The target was an ABM domain-containing protein from Actinomycetota: MSKVYLFVAIDVKPGKREAFLEKIKVHGAHIRTEAGCESLEIFNDSQNENQVCVWEVWTNRALWDSHMTNAASAAWQKIAVEYVNGEKITVMNSI

The starting binder was an antibody Fv: VH: EVQLVESGGGLVQPGGSLRLSCAASGFTVSSDSMNWVRQAPGKGLEWVSWIIPLRGDTYYADSVKGRFTISRDNAKNSLSLQMNSLRDEDTAVYYCARDEVYGELFAMAVWGQGTTVTVSS VL: DIQMTQSPSSVSASVGDRVTITCRASQGIGNNLAWYQQKPGKAPKFLIYAADKLHSGVPSRFSGSGSGTDFTLTISSLQPEDFATYYCLQAYKAPLTFGGGTKVEIK

Predicted starting complex, target first:
Amino acid sequence: MSKVYLFVAIDVKPGKREAFLEKIKVHGAHIRTEAGCESLEIFNDSQNENQVCVWEVWTNRALWDSHMTNAASAAWQKIAVEYVNGEKITVMNSI
Amino acid sequence: EVQLVESGGGLVQPGGSLRLSCAASGFTVSSDSMNWVRQAPGKGLEWVSWIIPLRGDTYYADSVKGRFTISRDNAKNSLSLQMNSLRDEDTAVYYCARDEVYGELFAMAVWGQGTTVTVSS
Amino acid sequence: DIQMTQSPSSVSASVGDRVTITCRASQGIGNNLAWYQQKPGKAPKFLIYAADKLHSGVPSRFSGSGSGTDFTLTISSLQPEDFATYYCLQAYKAPLTFGGGTKVEIK
């Protein structure tokens, strides 16, 4: 089974990026403890003040699917609604 | 003042369809994960379906997958369950339930009173 | 899928008795376990989240314990209003699953 590589672009509501960063740092720390999370890094977009990006590497698709359906992910979606207009997940291949 | 009120239950023949609604008040339905849970007469609770906020991803119990569709109507602040290809074993009281978040956890904290679906020849 | 095995299926008890109900998960769920009480003709009532945290307004005679795969609900001194059916729920990941229930009956 091959690794899963993701780029997540998060559209943050105007004026909320700093508060959102405090929340996603805590959630990110939790995700790093989950089985199969090999890397998770959080970034500000340097040109778009309303965008936060996340780079993720997961051991395989099954472990990433388990993360996406778990309680912590559902709880995060509730928290994120206050800060976020939407997100786009790009699943990528290694070359 | 959070309240959930289910409606749309009734008597239907096998193979028929029915659409359940759950009217929400005191919160915005798209802000929370929402569930349908059913209970057949004299039986235990069975989770049926789940929709999460933000992305709106949907999940189903194997027993209903491909036949039932959970959705929400943000303009009406309501949750729906479209039930197709109904079978005798779908006879149950159907509850909608709202999750509450506790850190990285949740629980189905707020329940409606339920609506009864009877599938009978 | 995570299966929840709840035992016993029923228990007969008297007012004042200590009642213990168990749930076992087929795989580790951490503390992602909730307990519900249901009386006939009523919606389930939320009792406990995170395996051991009482929901607001739940009497202190109710307690929960456990983590991983083995969980317990205890009623320290059964009251007349506690005769009901109790369900555990794993809220760890979809599909969410309930235990089969434990009916607490008057002896």

Residues are numbered sequentially along each chain. All structures were modeled, so every effect on binding should be read as a prediction and not a measurement.

The site centered on the target's mostly helical stretch from S66 to V81, where the small side chains of A71, A72, A74 and A75 lay beside Q77 and K78. Target H27 and H30, also helical, and the strand residue E87 extended it. The heavy chain covered most of this surface, while light-chain Y92 and A94 formed backbone hydrogen bonds with target A71 and T69.

## Round 1: heavy-chain R55E and E104P

R55E reversed the charge of a CDR-H2 residue that formed a salt bridge with target E87. E104P replaced a CDR-H3 glutamate that hydrogen-bonded to target H27, rested against H30 and A72, and shared a backbone hydrogen bond with A72. The variant was predicted to bind more weakly, leaving the starting design as the current lead.

It could not be placed reliably on the target. Repulsion from E87 and proline's lack of a backbone NH were both plausible causes, but they could not be separated.

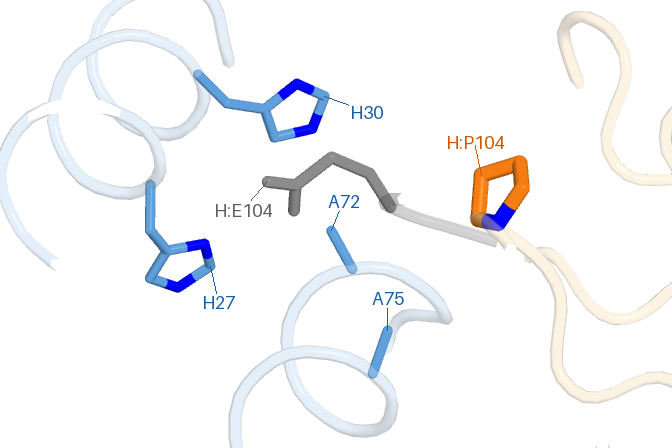
Heavy-chain E104P is overlaid on the earlier pose, with the old side chain gray, the new one orange, and target H27, H30, A72 and A75 blue. In every panel, a dashed line is a polar contact in that particular model; the text counts only contacts that most of the models share.

## Round 2: heavy-chain S33I

S33I enlarged a CDR-H1 serine that had no consistent contact with the target. This variant came out ahead in the prediction and became the current lead.

The isoleucine lay against target A74, probably burying a methyl group that the short, polar serine had covered poorly. Elsewhere, heavy-chain R55 gained a backbone hydrogen bond to target Q77, while heavy-chain E104 lost its backbone bond with target A72.

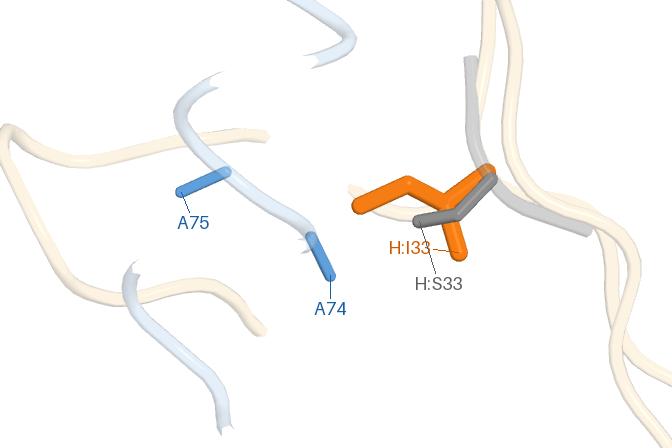
Heavy-chain S33I is shown beside target A74 and A75.

## Round 3: heavy-chain D32Y and D57Y

Tyrosines replaced D32 in CDR-H1, which formed a salt bridge with target K78, and D57 in CDR-H2, which grazed target M68. Predicted binding was about the same, and neither substitution was kept.

Y32 lay against K78, and Y57 against M68. Heavy-chain D99 took up a salt bridge with K78, and heavy-chain R98 no longer held its positive charge near that lysine. These changes may have offset the loss of the original bridge.

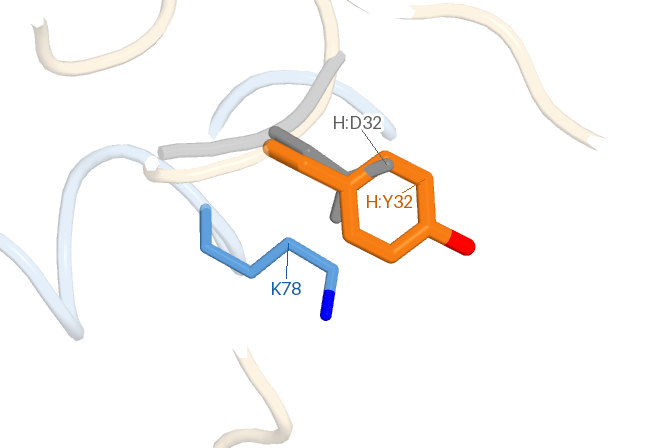
Heavy-chain D32Y is shown with target K78.

## Round 4: heavy-chain F106I

F106I exchanged a CDR-H3 aromatic ring, which touched target A71 and A74, for a smaller branched side chain. The variant was predicted to bind much more tightly and became the current lead, with S33I retained.

I106 contacted target A71 and A75, a helical turn apart, while heavy-chain E104 lost its packing against target A72. Alanines leave a helix surface shallow, and the compact isoleucine probably fitted it better than the broad ring.

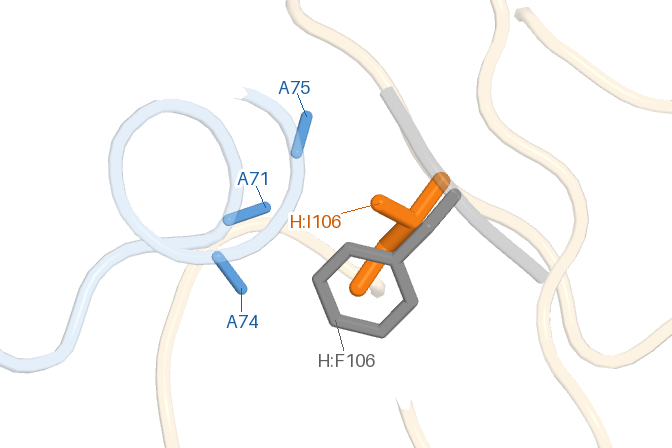
Heavy-chain F106I appears alongside target A71, A74 and A75.

## Round 5: heavy-chain I33Y

I33Y put an aromatic ring at the CDR-H1 position that covered target A74. It was predicted to be very harmful, so isoleucine stayed.

Modeling gave no dependable arrangement of the complex. Taken with the serine result, this suggested a space that isoleucine filled and tyrosine overcrowded.

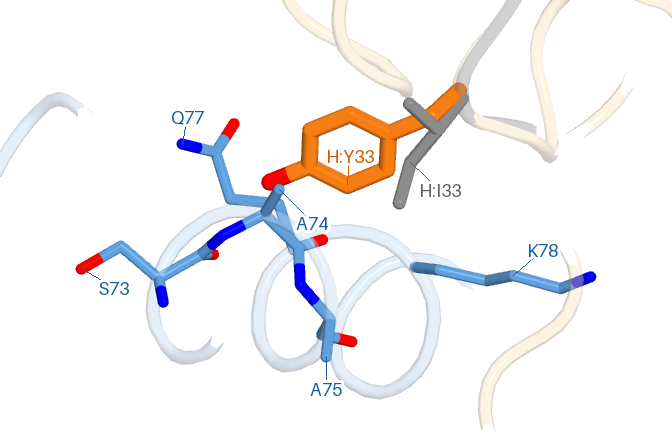
Heavy-chain I33Y is overlaid on the earlier pose near target S73, A74, A75, Q77 and K78.

## Round 6: heavy-chain Y59F

Y59F removed the hydroxyl from a CDR-H2 tyrosine resting on target T69. The substitution was predicted to be harmless but offered no gain, and the current lead stood.

Phenylalanine preserved the contact, suggesting that the hydroxyl contributed little.

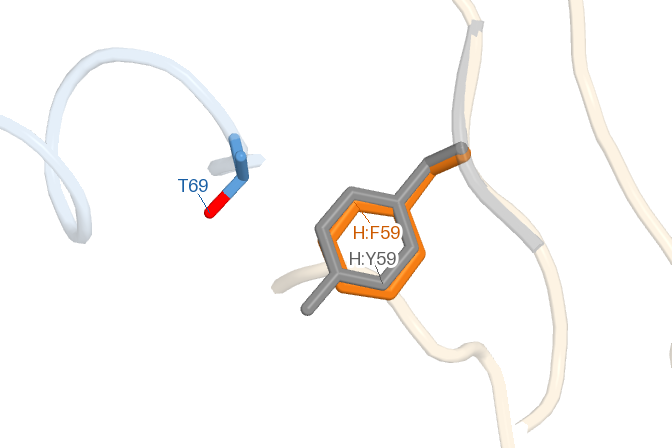
Heavy-chain Y59F is shown next to target T69.

## Round 7: light-chain K93A

K93A shortened a CDR-L3 lysine that hydrogen-bonded to target S66 and touched N70. The variant came out level in the prediction and was not adopted.

Alanine still met N70 but lost the bond to S66. That bond was probably worth little, as often happens when water can satisfy the same groups.

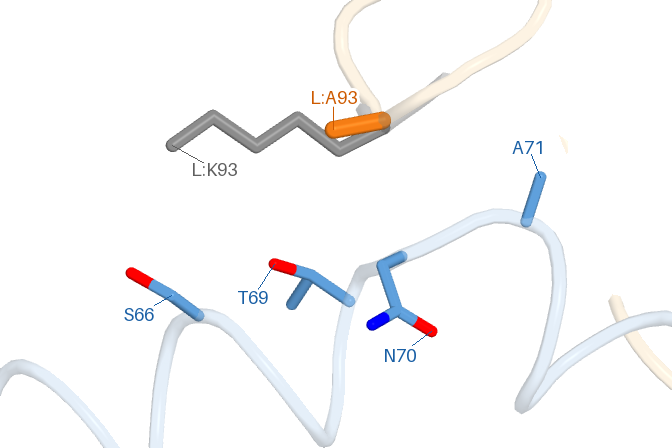
Light-chain K93A appears with target S66, T69, N70 and A71.

## Round 8: heavy-chain Y59T

Y59T removed the whole CDR-H2 ring that lay against target T69. Predicted binding hardly changed, and tyrosine was retained.

Threonine only brushed T69. Since both phenylalanine and threonine were tolerated, this contact appeared to be peripheral.

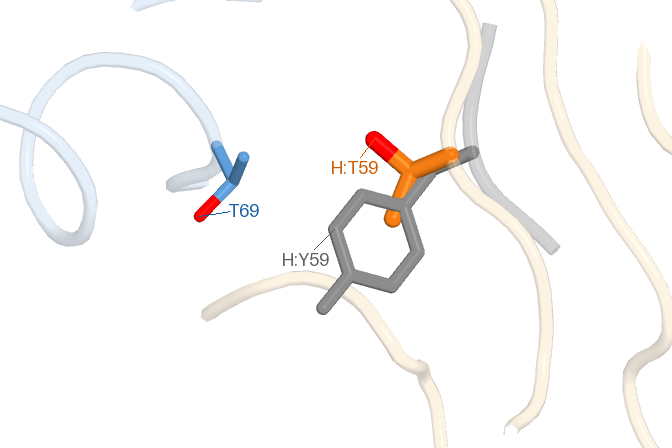
Heavy-chain Y59T is shown with target T69.

## Round 9: heavy-chain P53N

P53N replaced a CDR-H2 proline nestled against target Q77, K78 and V81. The variant came out behind in the prediction and was set aside.

Asparagine reached only Q77, and neighboring heavy-chain L54 lost its packing against target Q77 and V84, although heavy-chain S31 picked up target V81. Proline restricts backbone rotation, so it may have held the loop in a shape suited to the helix.

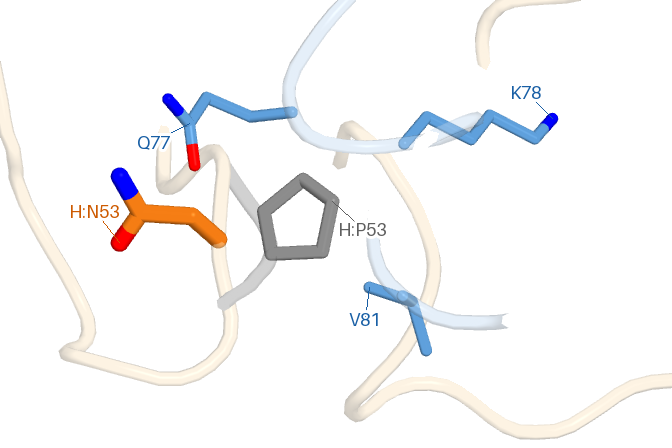
Heavy-chain P53N is shown among target Q77, K78 and V81.

## Round 10: heavy-chain D32Y and I52L

D32Y again replaced the aspartate paired with target K78, this time alongside I52L at a CDR-H2 position touching target A74. Together they were predicted to be helpful, and both joined S33I and F106I in the current lead.

Y32 lay against K78 without a salt bridge, and L52 reached target Q77 as well as A74. Heavy-chain L54 gained a backbone hydrogen bond to Q77 and contact with target E87, while heavy-chain R55 settled against Q77. Heavy-chain P53 lost target V81, and the charge of heavy-chain R98 was no longer near K78. Leucine's different branching may have seated the loop better, but I52L was never tested alone.

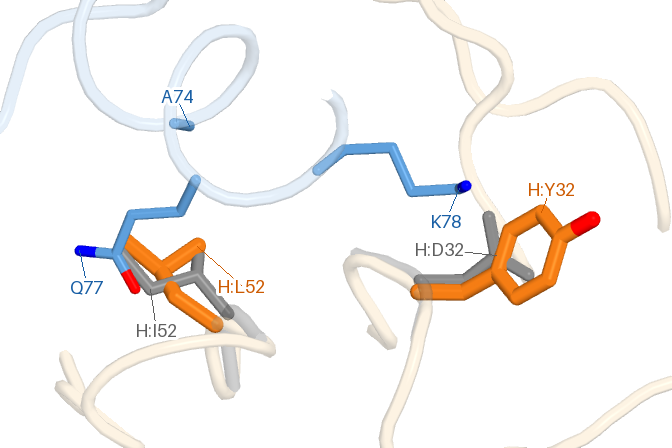
Heavy-chain I52L and D32Y appear with target A74, Q77 and K78.

## Round 11: heavy-chain Y32F and P53N

Y32F removed a hydroxyl from the ring on target K78, while P53N replaced the proline against target Q77 and K78. The pair was predicted to bind more weakly, so the current lead was unchanged.

F32 kept its contact, and N53 touched target Q77, K78 and V81. Heavy-chain S31 and I33 gained contacts with K78, and heavy-chain E104 with target H27, although heavy-chain R55 lost its packing against Q77. The contacts did not explain the decline. A role for proline in loop shape would fit both P53N variants, though Y32F could not be excluded.

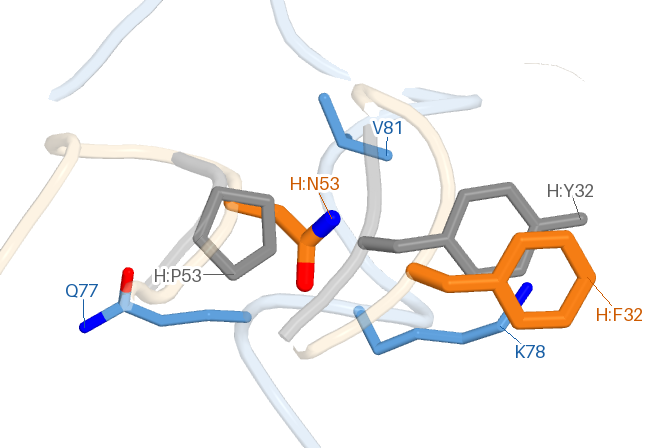
Heavy-chain P53N and Y32F are shown near target Q77, K78 and V81.

## Round 12: heavy-chain L52I and V101Y

L52I restored isoleucine where leucine touched target A74 and Q77. V101Y enlarged a CDR-H3 valine seated against target A75, K78 and I79. In the prediction this variant fell far behind, and it was dropped.

I52 only skimmed A74 and Q77, and Y101 no longer reached I79. Heavy-chain L54, R55 and D57 all lost hydrogen bonds to target Q77. Either the altered branching or the bulky ring could have shifted the antibody against the helix.

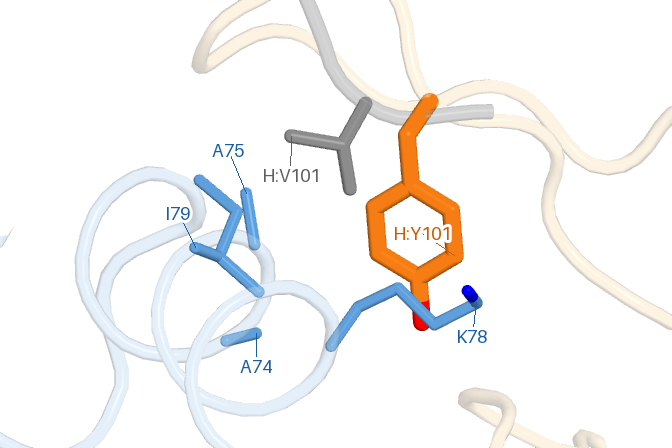
Heavy-chain V101Y appears beside target A74, A75, K78 and I79.

## Round 13: heavy-chain W50M and R55Q

In CDR-H2, W50M replaced the tryptophan on target A74. R55Q neutralized the arginine that formed a salt bridge with target E87, lay along Q77 and I89, and made a backbone hydrogen bond to Q77. The combination was predicted to be very harmful and was not kept.

Methionine found no lasting contact, and glutamine made only a hydrogen bond to E87. Heavy-chain L54 also lost its bond to Q77 and its contact with E87. Lost aromatic packing and lost charge pairing were both likely costs, in unknown proportions.

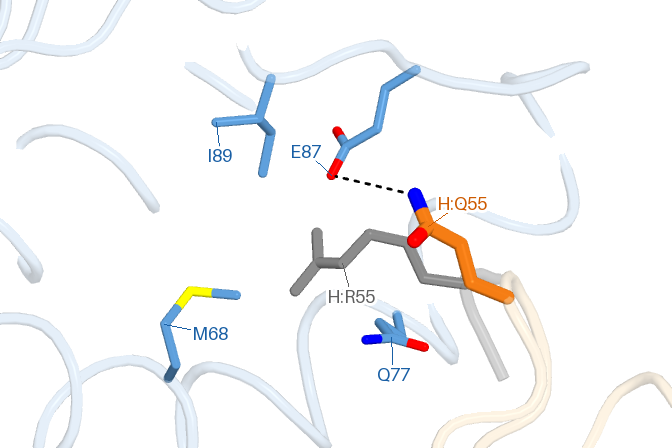
Heavy-chain R55Q is shown with target M68, Q77, E87 and I89.

## Round 14: heavy-chain Y32V

Y32V put a small branched side chain in place of the ring against target K78. The predicted effect was neutral, and tyrosine remained.

Valine still touched K78, although heavy-chain L54 lost contact with target E87. An aromatic ring therefore seemed unnecessary here.

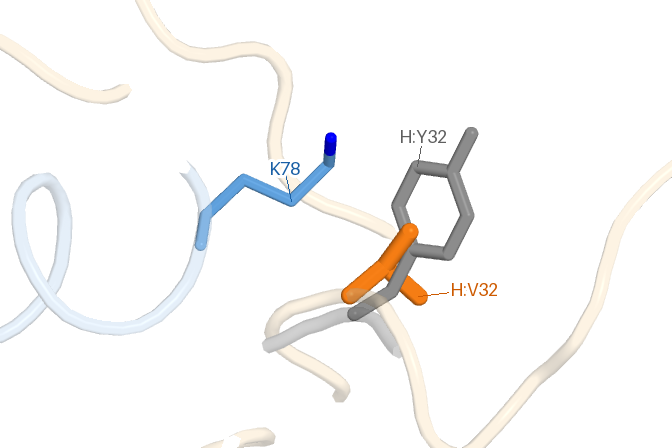
Heavy-chain Y32V is shown beside target K78.

## Round 15: heavy-chain Y32E and E104V

Y32E introduced a negative charge where tyrosine touched target K78. E104V replaced the glutamate that bonded to target H27 and by then again touched both H30 and A72. The variant came out about even with the current lead in the prediction and did not replace it.

E32 formed a salt bridge with K78, while V104 kept the packing but lost the H27 bond. Heavy-chain W50 and P53 gained contacts with target T69 and V81, respectively, and light-chain K93 lost its bond to target S66. The substitutions may each have mattered little, or their effects may have canceled.

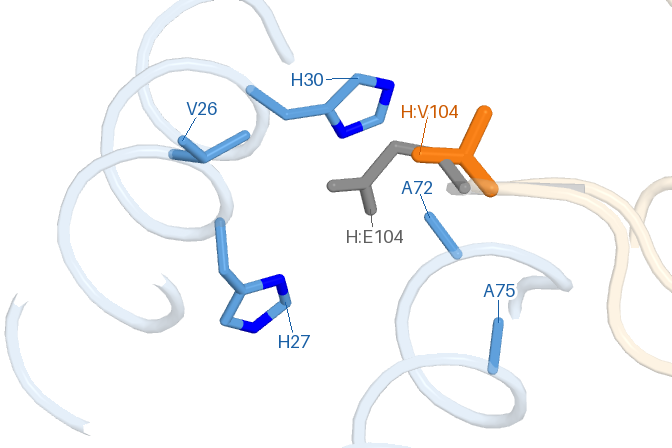
Heavy-chain E104V appears among target V26, H27, H30, A72 and A75.

## Round 16: heavy-chain V101Y

V101Y alone replaced the valine against target A75, K78 and I79. The variant was predicted to bind far more weakly, and valine stayed.

Tyrosine again touched A75 and K78 but missed I79. Heavy-chain P53 and R55 lost packing against target K78 and Q77, respectively, and heavy-chain E104 lost its bond to target H27. The ring probably wedged the surfaces apart. This substitution was enough to account for the large decline in round 12, leaving the effect of L52I unresolved.

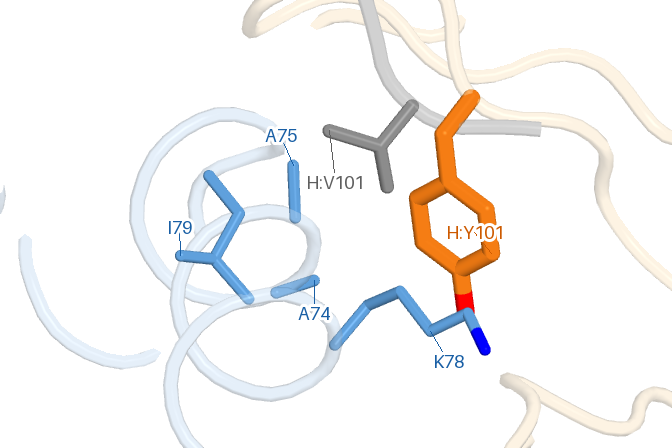
Heavy-chain V101Y is shown with target A74, A75, K78 and I79.

## The resulting design

The best design carried heavy-chain D32Y, S33I, I52L and F106I, and was predicted to bind much more tightly than the start, with a confidently modeled interface: VH: EVQLVESGGGLVQPGGSLRLSCAASGFTVSSYIMNWVRQAPGKGLEWVSWILPLRGDTYYADSVKGRFTISRDNAKNSLSLQMNSLRDEDTAVYYCARDEVYGELIAMAVWGQGTTVTVSS VL: DIQMTQSPSSVSASVGDRVTITCRASQGIGNNLAWYQQKPGKAPKFLIYAADKLHSGVPSRFSGSGSGTDFTLTISSLQPEDFATYYCLQAYKAPLTFGGGTKVEIK

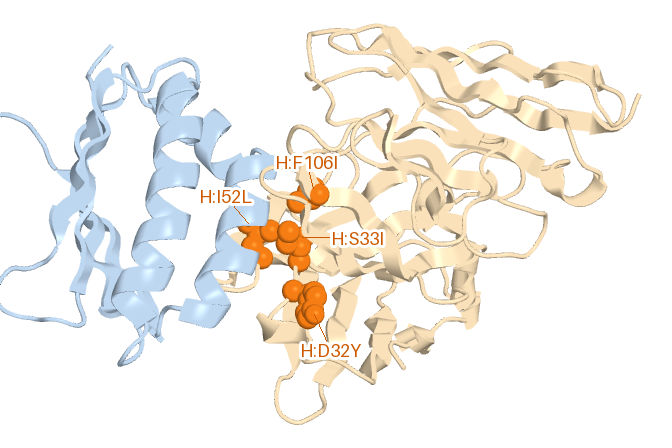
The whole complex shows the target in pale blue and the binder in pale orange, with side chains that differ from the start as orange spheres.

## What the target wanted

The predictions favored compact, branched hydrophobic side chains against the target's alanine-rich helix: heavy-chain I33 on A74, I106 on A71 and A75, and V101 on A75, K78 and I79. The aromatic residues tried at these positions fared far worse and were the clearest choices to avoid.

Around target Q77 and E87, the favored heavy-chain loop combined L52 and P53, backbone hydrogen bonds from L54 and R55, and the positive charge of R55, with W50 covering target A74. Variants lacking the proline fell behind. So did those replacing R55 or W50, although neither was changed alone.

Heavy-chain positions 32 and 59 and light-chain position 93 tolerated varied chemistry, and heavy-chain 104 accepted valine alongside Y32E. Overall, the predictions favored a close fit to the helix over added bulk or peripheral polar contacts.